# Substitutions at a nanobody interface with ThiS

The surface this nanobody covers on ThiS, a thiamine biosynthesis protein from Xanthomonadales, is made of strands and loops bearing nonpolar side chains, with charged residues nearby and a glycine-rich tail to one side.

Target sequence: MKIEVSLFGAFRDFEPDALVALEIPAASRVSDLRRALSAHGSAHWVGFKQGLMERSAFASATCILRDHEPLPEGERIVVLPPVGGG

Starting nanobody (VHH): QVQLQESGGGLVQAGSSLRLACAATGSVDENTILGWYRQAPGKQRGMVAIIDYVGSTAYADSVKGRFTISRDNAKNTVYLQMNSLKPEDTATYYCHALKFLDEDSPEIFGSYWGQGTQVTVSS

This is the structural model for those sequences.
Amino acid sequence: MKIEVSLFGAFRDFEPDALVALEIPAASRVSDLRRALSAHGSAHWVGFKQGLMERSAFASATCILRDHEPLPEGERIVVLPPVGGG
Amino acid sequence: QVQLQESGGGLVQAGSSLRLACAATGSVDENTILGWYRQAPGKQRGMVAIIDYVGSTAYADSVKGRFTISRDNAKNTVYLQMNSLKPEDTATYYCHALKFLDEDSPEIFGSYWGQGTQVTVSS
């Protein structure tokens, strides 16, 4: 399945339009997307650290997505880093 | 606790512009994502645009280039500028706040909705 992820906060400058497209297996879960996006970042994003991905949430049009949940089909997914420290 | 109050909806002709505003009150902080969602009759509620505290945005493909979300952190207000409106943009528009309750566990969150404002675009 193809999935597009919108990049927020600390992720936003890694890609020219703050958007990345990934191809992942059908019926993947959010944890599979986290892993695939982390691998993409490790390969392509200068300064990317896996700890950022581990602390980040994924969201759809309706809610925060939890790692065990299946990825919603046909919806925009966003990655939301924690907004630090205040 | 976050309370949301939308304004700016109305009936307009295709090609027109509208600006929605949503005033957020309560515990709105740097860990709060504000956004606009819409629901047309017979459809599921869908994301239109969202914005974080530092100005990162995401848009639905159907509104990219026509709609602009912005946020005034001093007023805790989020705006949606809607240009080049089309009949398919007709929907109830809902303001939404997603608040992370624990910065060490971002999956712990609060989700808050406004009551909605109607936008109707006639051909």

Numbering is sequential along each chain and follows no antibody scheme. At the start, the binder's CDR2 loop gathers around target Phe8, its CDR3 lies over target Ala57, Ile64 and Leu80, and its framework meets target Ala61.

Each trial makes substitutions in the running best, initially the starting nanobody, and is compared with it. All structures and outcomes here are a prediction model's account of the interface, and none is a laboratory measurement.

## Trial 1

Binder Phe100, in CDR3, rests against target Ala57 and Leu80. What does F100N do?

Prediction: The substitution is predicted to impair binding. The variant cannot be placed reliably on the target, so its contacts are unknown. A small polar amide is probably a poor replacement for a ring covering nonpolar side chains.

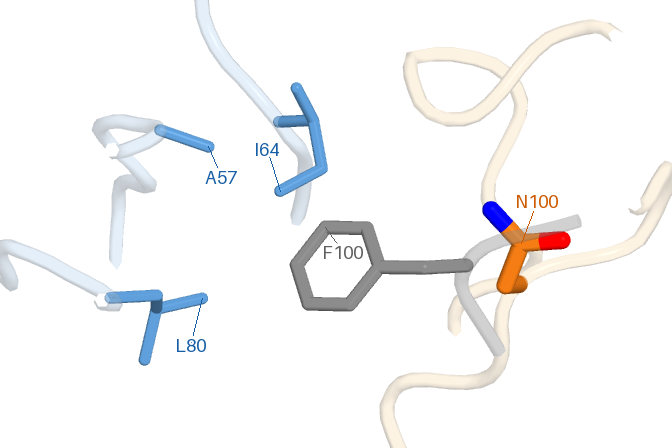
F100N, with the old side chain gray, the new one orange, and target Ala57, Ile64 and Leu80 blue. The close-ups each come from a single predicted structure, whose polar contacts are dashed; some don't hold up in repeat predictions, and the text doesn't count them.

## Trial 2

F100M replaces the same ring, over target Ala57 and Leu80, with a flexible nonpolar chain. How does it fare?

Prediction: This is a predicted loss, again without a dependable pose. Since asparagine and methionine both fall short, the site may need the ring's shape as well as its hydrophobicity.

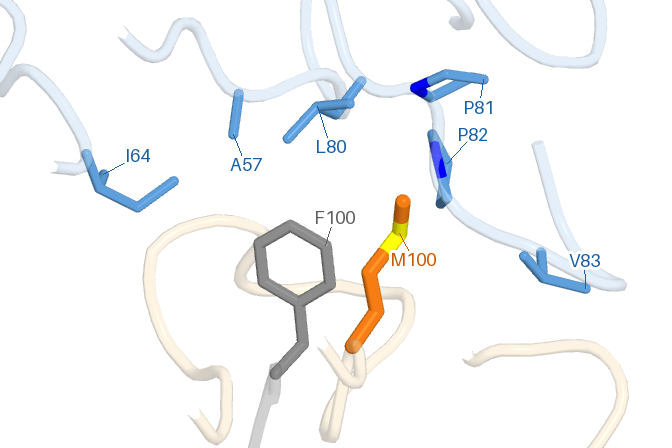
F100M beside target Ala57, Ile64, Leu80, Pro81 and Pro82.

## Trial 3

Binder Phe109, also in CDR3, lies against target Ile64. What follows from F109I?

Prediction: The change is predicted to diminish binding, and the binder's placement becomes uncertain. Isoleucine is nonpolar too, but its shorter, branched side chain may not reach the surface that the ring covers.

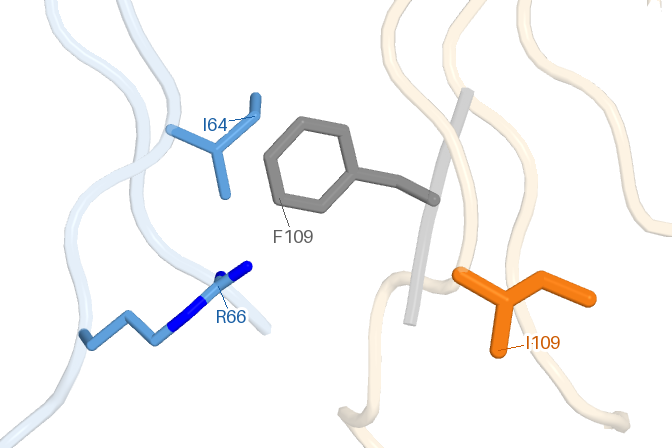
F109I with target Ile64 and Arg66.

## Trial 4

In CDR2, binder Asp52 contacts target Phe8. What is the effect of D52Y?

Prediction: The result is a predicted loss, with no trustworthy pose to inspect. Aromatic rings often pair well, but binder Ile50, Ser56 and Ala58 already surround this phenylalanine, and there may be no room for tyrosine.

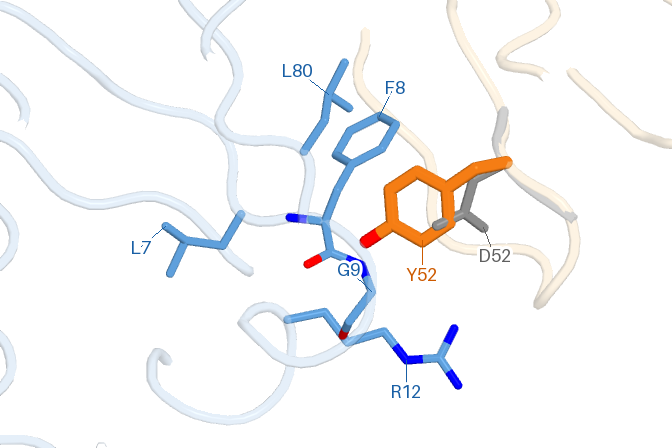
D52Y, laid onto the earlier design's pose, near target Phe8, Gly9 and Arg12.

## Trial 5

Binder Asn31, in CDR1, grazes target Val83, while Glu107 in CDR3 sits near the like charge of target Asp67. How does N31A+E107Q compare?

Prediction: The pair is predicted to impair binding, and no clear pose emerges. Removing a repulsion might be expected to help, so the earlier contacts do not explain the result. Neither substitution can be blamed alone.

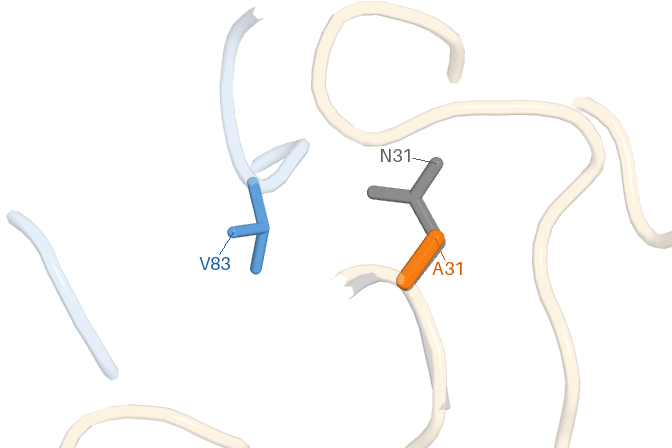
N31A, laid onto the earlier design's pose, beside target Val83.

## Trial 6

The CDR1 residues Glu30 and Asn31 each brush target Val83. What happens with E30R+N31D?

Prediction: This is a predicted gain, and the variant becomes the running best. Local contacts stay light: binder Arg30 brushes target Val83, and Asp31 brushes target Pro82 and Val83. In the framework, Gln44 now meets target Thr62 and Met47 forms a backbone-to-backbone hydrogen bond with target Ala61, while binder Phe100 leaves target Leu80. The nanobody may sit a little differently, though this trial cannot say which substitution is responsible.

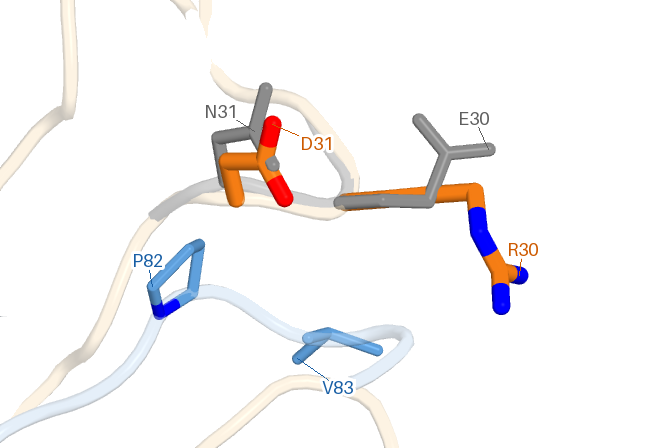
E30R+N31D near target Pro82 and Val83, with the old binder laid onto the new pose.

## Trial 7

Binder Ile108, in CDR3, has no consistent contact with the target. What does I108L do?

Prediction: It is predicted to boost binding greatly and is carried forward. Leu108 settles against target Arg55. Binder Phe100 gains contact with target Ser56, and binder Phe109 with target Ala57. Meanwhile, binder Pro106 leaves target Glu54 and Arg55, and binder Asp61 loses its salt bridge to target Arg76.

Leucine branches one carbon farther from the backbone than isoleucine. That may let it reach the arginine, whose long stem is nonpolar, and help the neighbouring rings seat themselves.

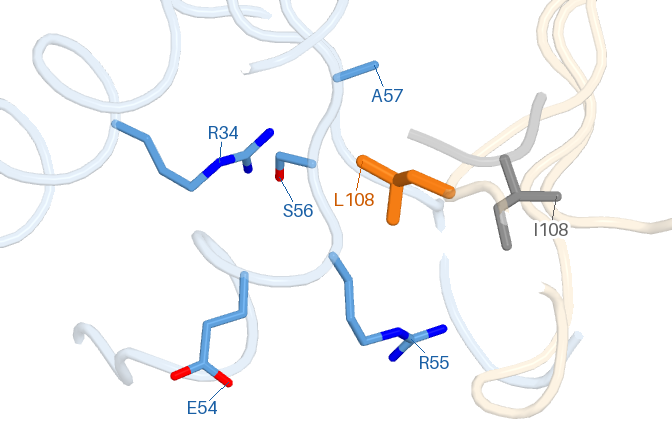
I108L with target Arg34, Glu54, Arg55, Ser56 and Ala57.

## Trial 8

Binder Ser56 and Ala58, in CDR2, both touch target Phe8. What comes of S56D+A58L?

Prediction: The pair is predicted to improve binding and joins the running best. Both positions keep their contact with target Phe8, although binder Ile33 loses its own. Asp56 adds a salt bridge to target Arg12, and Leu58 reaches target Val78. Charge pairing, extra nonpolar burial or both could account for the gain.

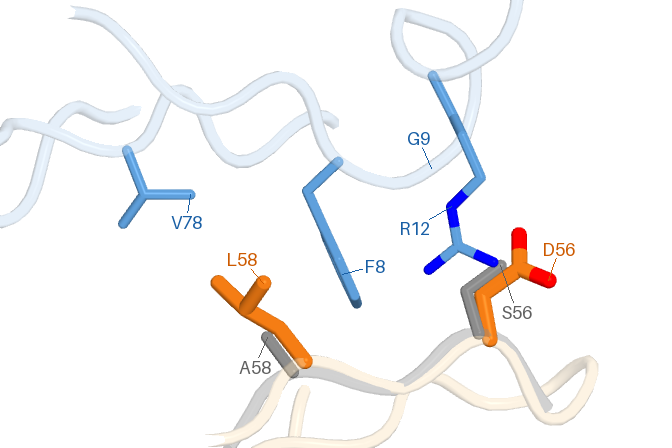
S56D+A58L among target Phe8, Gly9, Arg12 and Val78.

## Trial 9

The backbone of binder Thr57, in CDR2, hydrogen-bonds to target Arg12. How does T57Y fare?

Prediction: It brings a predicted loss. Tyr57 only skims target Phe8, and the hydrogen bond disappears. Despite some new contacts elsewhere, binder Phe100 and Phe109 lose target Ser56 and Ala57, respectively. Threonine's branched side chain may hold the backbone in a shape suited to that bond.

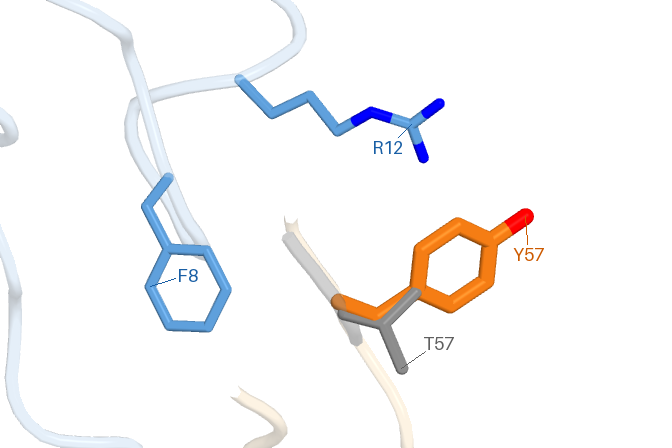
T57Y beside target Phe8 and Arg12.

## Trial 10

Binder Phe100 now covers target Ser56, Ala57, Leu80, Pro81 and Pro82, while Ser105, also in CDR3, just reaches target Glu54. What is the effect of F100Y+S105N?

Prediction: The predicted loss is large. Tyr100 hydrogen-bonds to the backbone of target Leu80 but no longer packs against that residue or target Ser56. Asn105 finds no lasting partner, and binder Phe109 loses target Ala57. Accommodating the hydroxyl may displace the ring, but the change at 105 could also contribute.

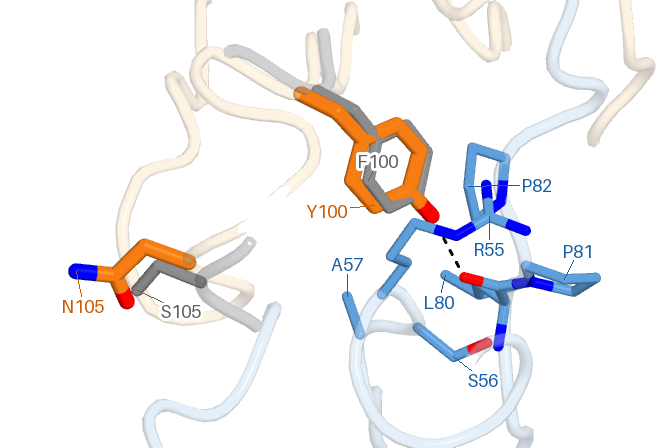
F100Y+S105N with target Arg55, Ser56, Ala57, Leu80, Pro81 and Pro82.

## Trial 11

In CDR3, Leu98 contacts target Ile64 and Leu80, next to the patch under binder Phe100. What follows from L98K+F100M?

Prediction: The pair is predicted to diminish binding sharply, leaving no reliable pose. F100M is already unfavorable alone in the starting design, and burying lysine's charge among nonpolar residues plausibly adds a further cost.

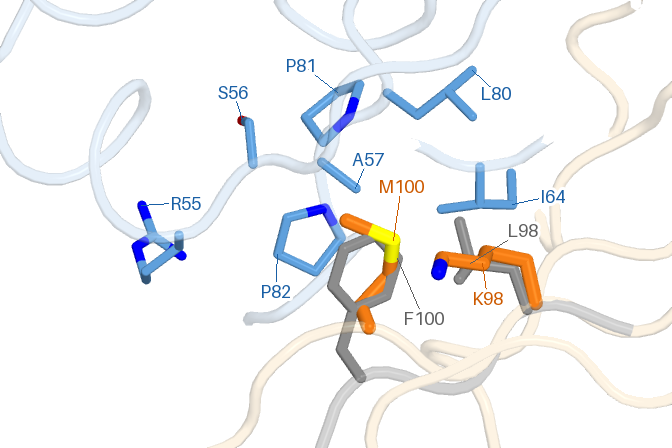
L98K+F100M, laid onto the earlier design's pose, near target Ala57, Ile64, Leu80 and Pro82.

## Trial 12

In the running best, Asp31 of CDR1 hydrogen-bonds to the backbone of target Gly84. What does D31S do?

Prediction: It is predicted to impair binding. Ser31 loses the bond and only grazes target Pro82 and Val83. Among other shifts, binder Thr57 loses its bond to target Arg12, and binder Phe100 and Phe109 each shed a contact. Serine is shorter and uncharged, so it probably engages the tail's backbone less well than a carboxylate.

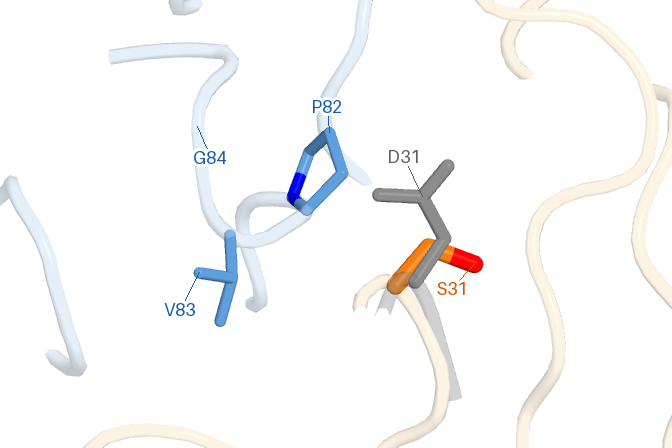
D31S beside target Pro82, Val83 and Gly84.

## Trial 13

Binder Phe109 now lies against target Ala57, Ile64 and Arg66, and its backbone hydrogen-bonds to that arginine. How does F109R compare?

Prediction: A large predicted loss follows. Arg109 holds no steady contact, and binder Phe100 loses target Ala57. A positive charge likely suits neither the nonpolar patch nor the adjacent target Arg66. Together with F109I, this suggests a preference for the aromatic ring.

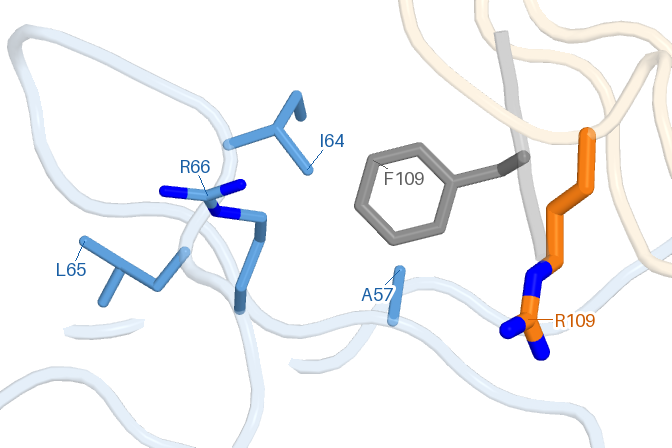
F109R with target Ala57, Ile64, Leu65 and Arg66.

## Trial 14

Binder Arg30 lightly touches target Val83, Gly84 and Gly86, while binder Asp31 bonds to the backbone of that Gly84. What happens with R30E+D31N?

Prediction: Restoring the starting residues is predicted to diminish binding. Glu30 brushes target Val83, and Asn31 brushes target Pro82 and Val83 without the hydrogen bond. This agrees with D31S in pointing to a role for aspartate, while the contribution of Arg30 remains unresolved.

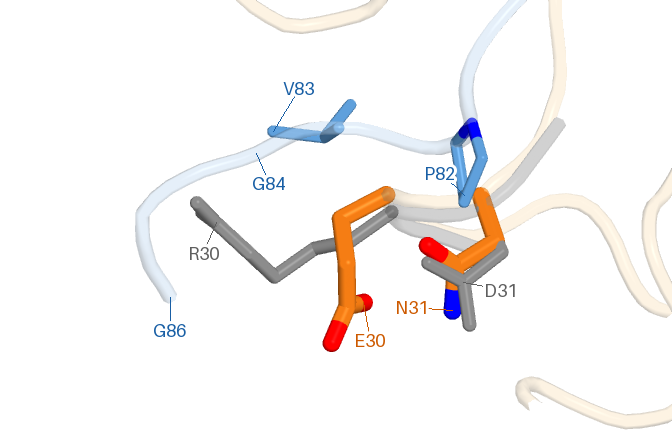
R30E+D31N near target Pro82, Val83, Gly84 and Gly86.

## Trial 15

Binder Ser111, in CDR3, makes glancing contact with target Ile64. What comes of S111T?

Prediction: It is predicted to improve binding and enters the running best. Thr111 packs against target Ile64, with no other contacts changing. Threonine keeps the hydroxyl and adds a methyl group, which probably fills a small gap beside the isoleucine.

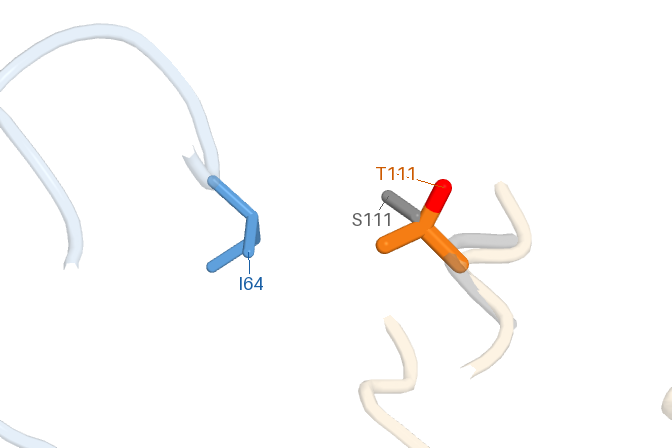
S111T beside target Ile64.

## Trial 16

Binder Tyr53, in CDR2, only skims target Val83. What is the effect of Y53D?

Prediction: The outcome is a predicted loss. Yet Asp53 sits against target Val83, binder Asp31 gains packing with target Gly84, and binder Ile33 reaches target Leu80. These contacts do not explain the result, though placing a charge beside valine may carry a cost.

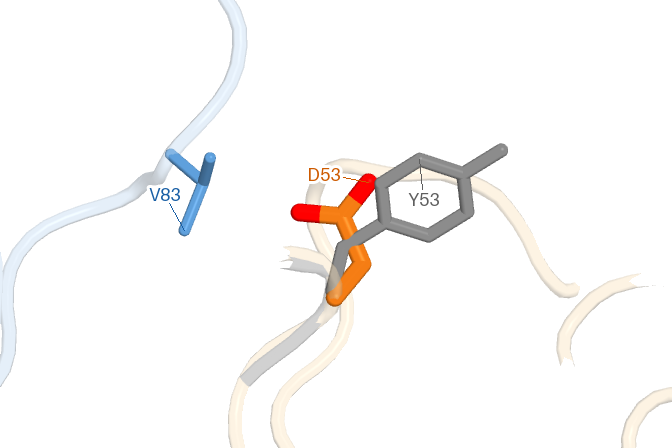
Y53D beside target Val83.

## Trial 17

Binder Leu108, in CDR3, rests on target Arg55. How does L108I fare?

Prediction: It is predicted to impair binding severely. Ile108 has no stable contact, and binder Pro106 returns to target Glu54 and Arg55. Binder Phe100 and Phe109 give up their gains from trial 7, and binder Glu107 loses a salt bridge to target Arg66. The reversal supports the idea that branching at 108 affects how much of CDR3 sits.

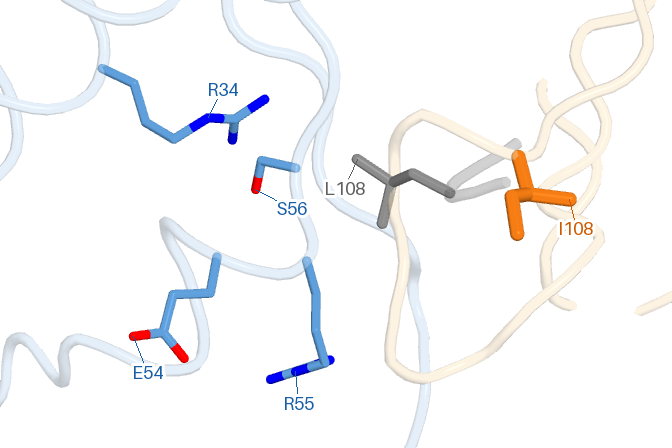
L108I with target Arg34, Glu54, Arg55 and Ser56.

## The overall best

The design from trial 15 is the overall best, carrying E30R+N31D+S56D+A58L+I108L+S111T. It shows a large predicted gain over the start, and its interface is modelled with confidence.

Final sequence: QVQLQESGGGLVQAGSSLRLACAATGSVDRDTILGWYRQAPGKQRGMVAIIDYVGDTLYADSVKGRFTISRDNAKNTVYLQMNSLKPEDTATYYCHALKFLDEDSPELFGTYWGQGTQVTVSS

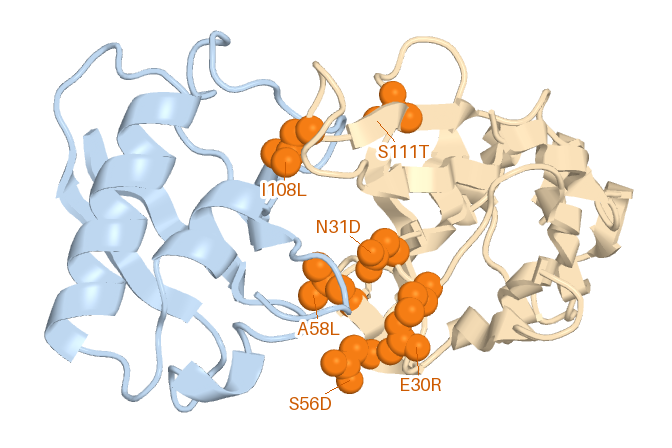
The whole final complex, with the target pale blue, the binder pale orange, and side chains that differ from the start as orange spheres.

## What this target wants from a binder

The predictions favor a closely fitted, nonpolar CDR3. Binder Phe100 covers target Ser56, Ala57 and Leu80 through Pro82, while binder Phe109 covers target Ala57, Ile64 and Arg66. Leucine at 108 meets target Arg55, and leucine at 98 and threonine at 111 complete the packing around target Ile64. Binder Glu107 adds a salt bridge to target Arg66.

Around target Phe8, the favored CDR2 has Ile50, Asp52, Asp56 and Leu58, with Thr57 and Tyr53 retained. Asp56 and Leu58 are supported only as a pair, and the salt bridge to target Arg12 is not among the final model's contacts. In CDR1, aspartate at 31 is favored, hydrogen-bonding to the backbone of target Val83 and Gly84.

The predictions argue against replacing either CDR3 phenylalanine, putting positive charge over the nonpolar patch, using isoleucine at 108, or introducing tyrosine at 52 or 57. They favor side chains whose shape fits the site, down to a single methyl group added or moved.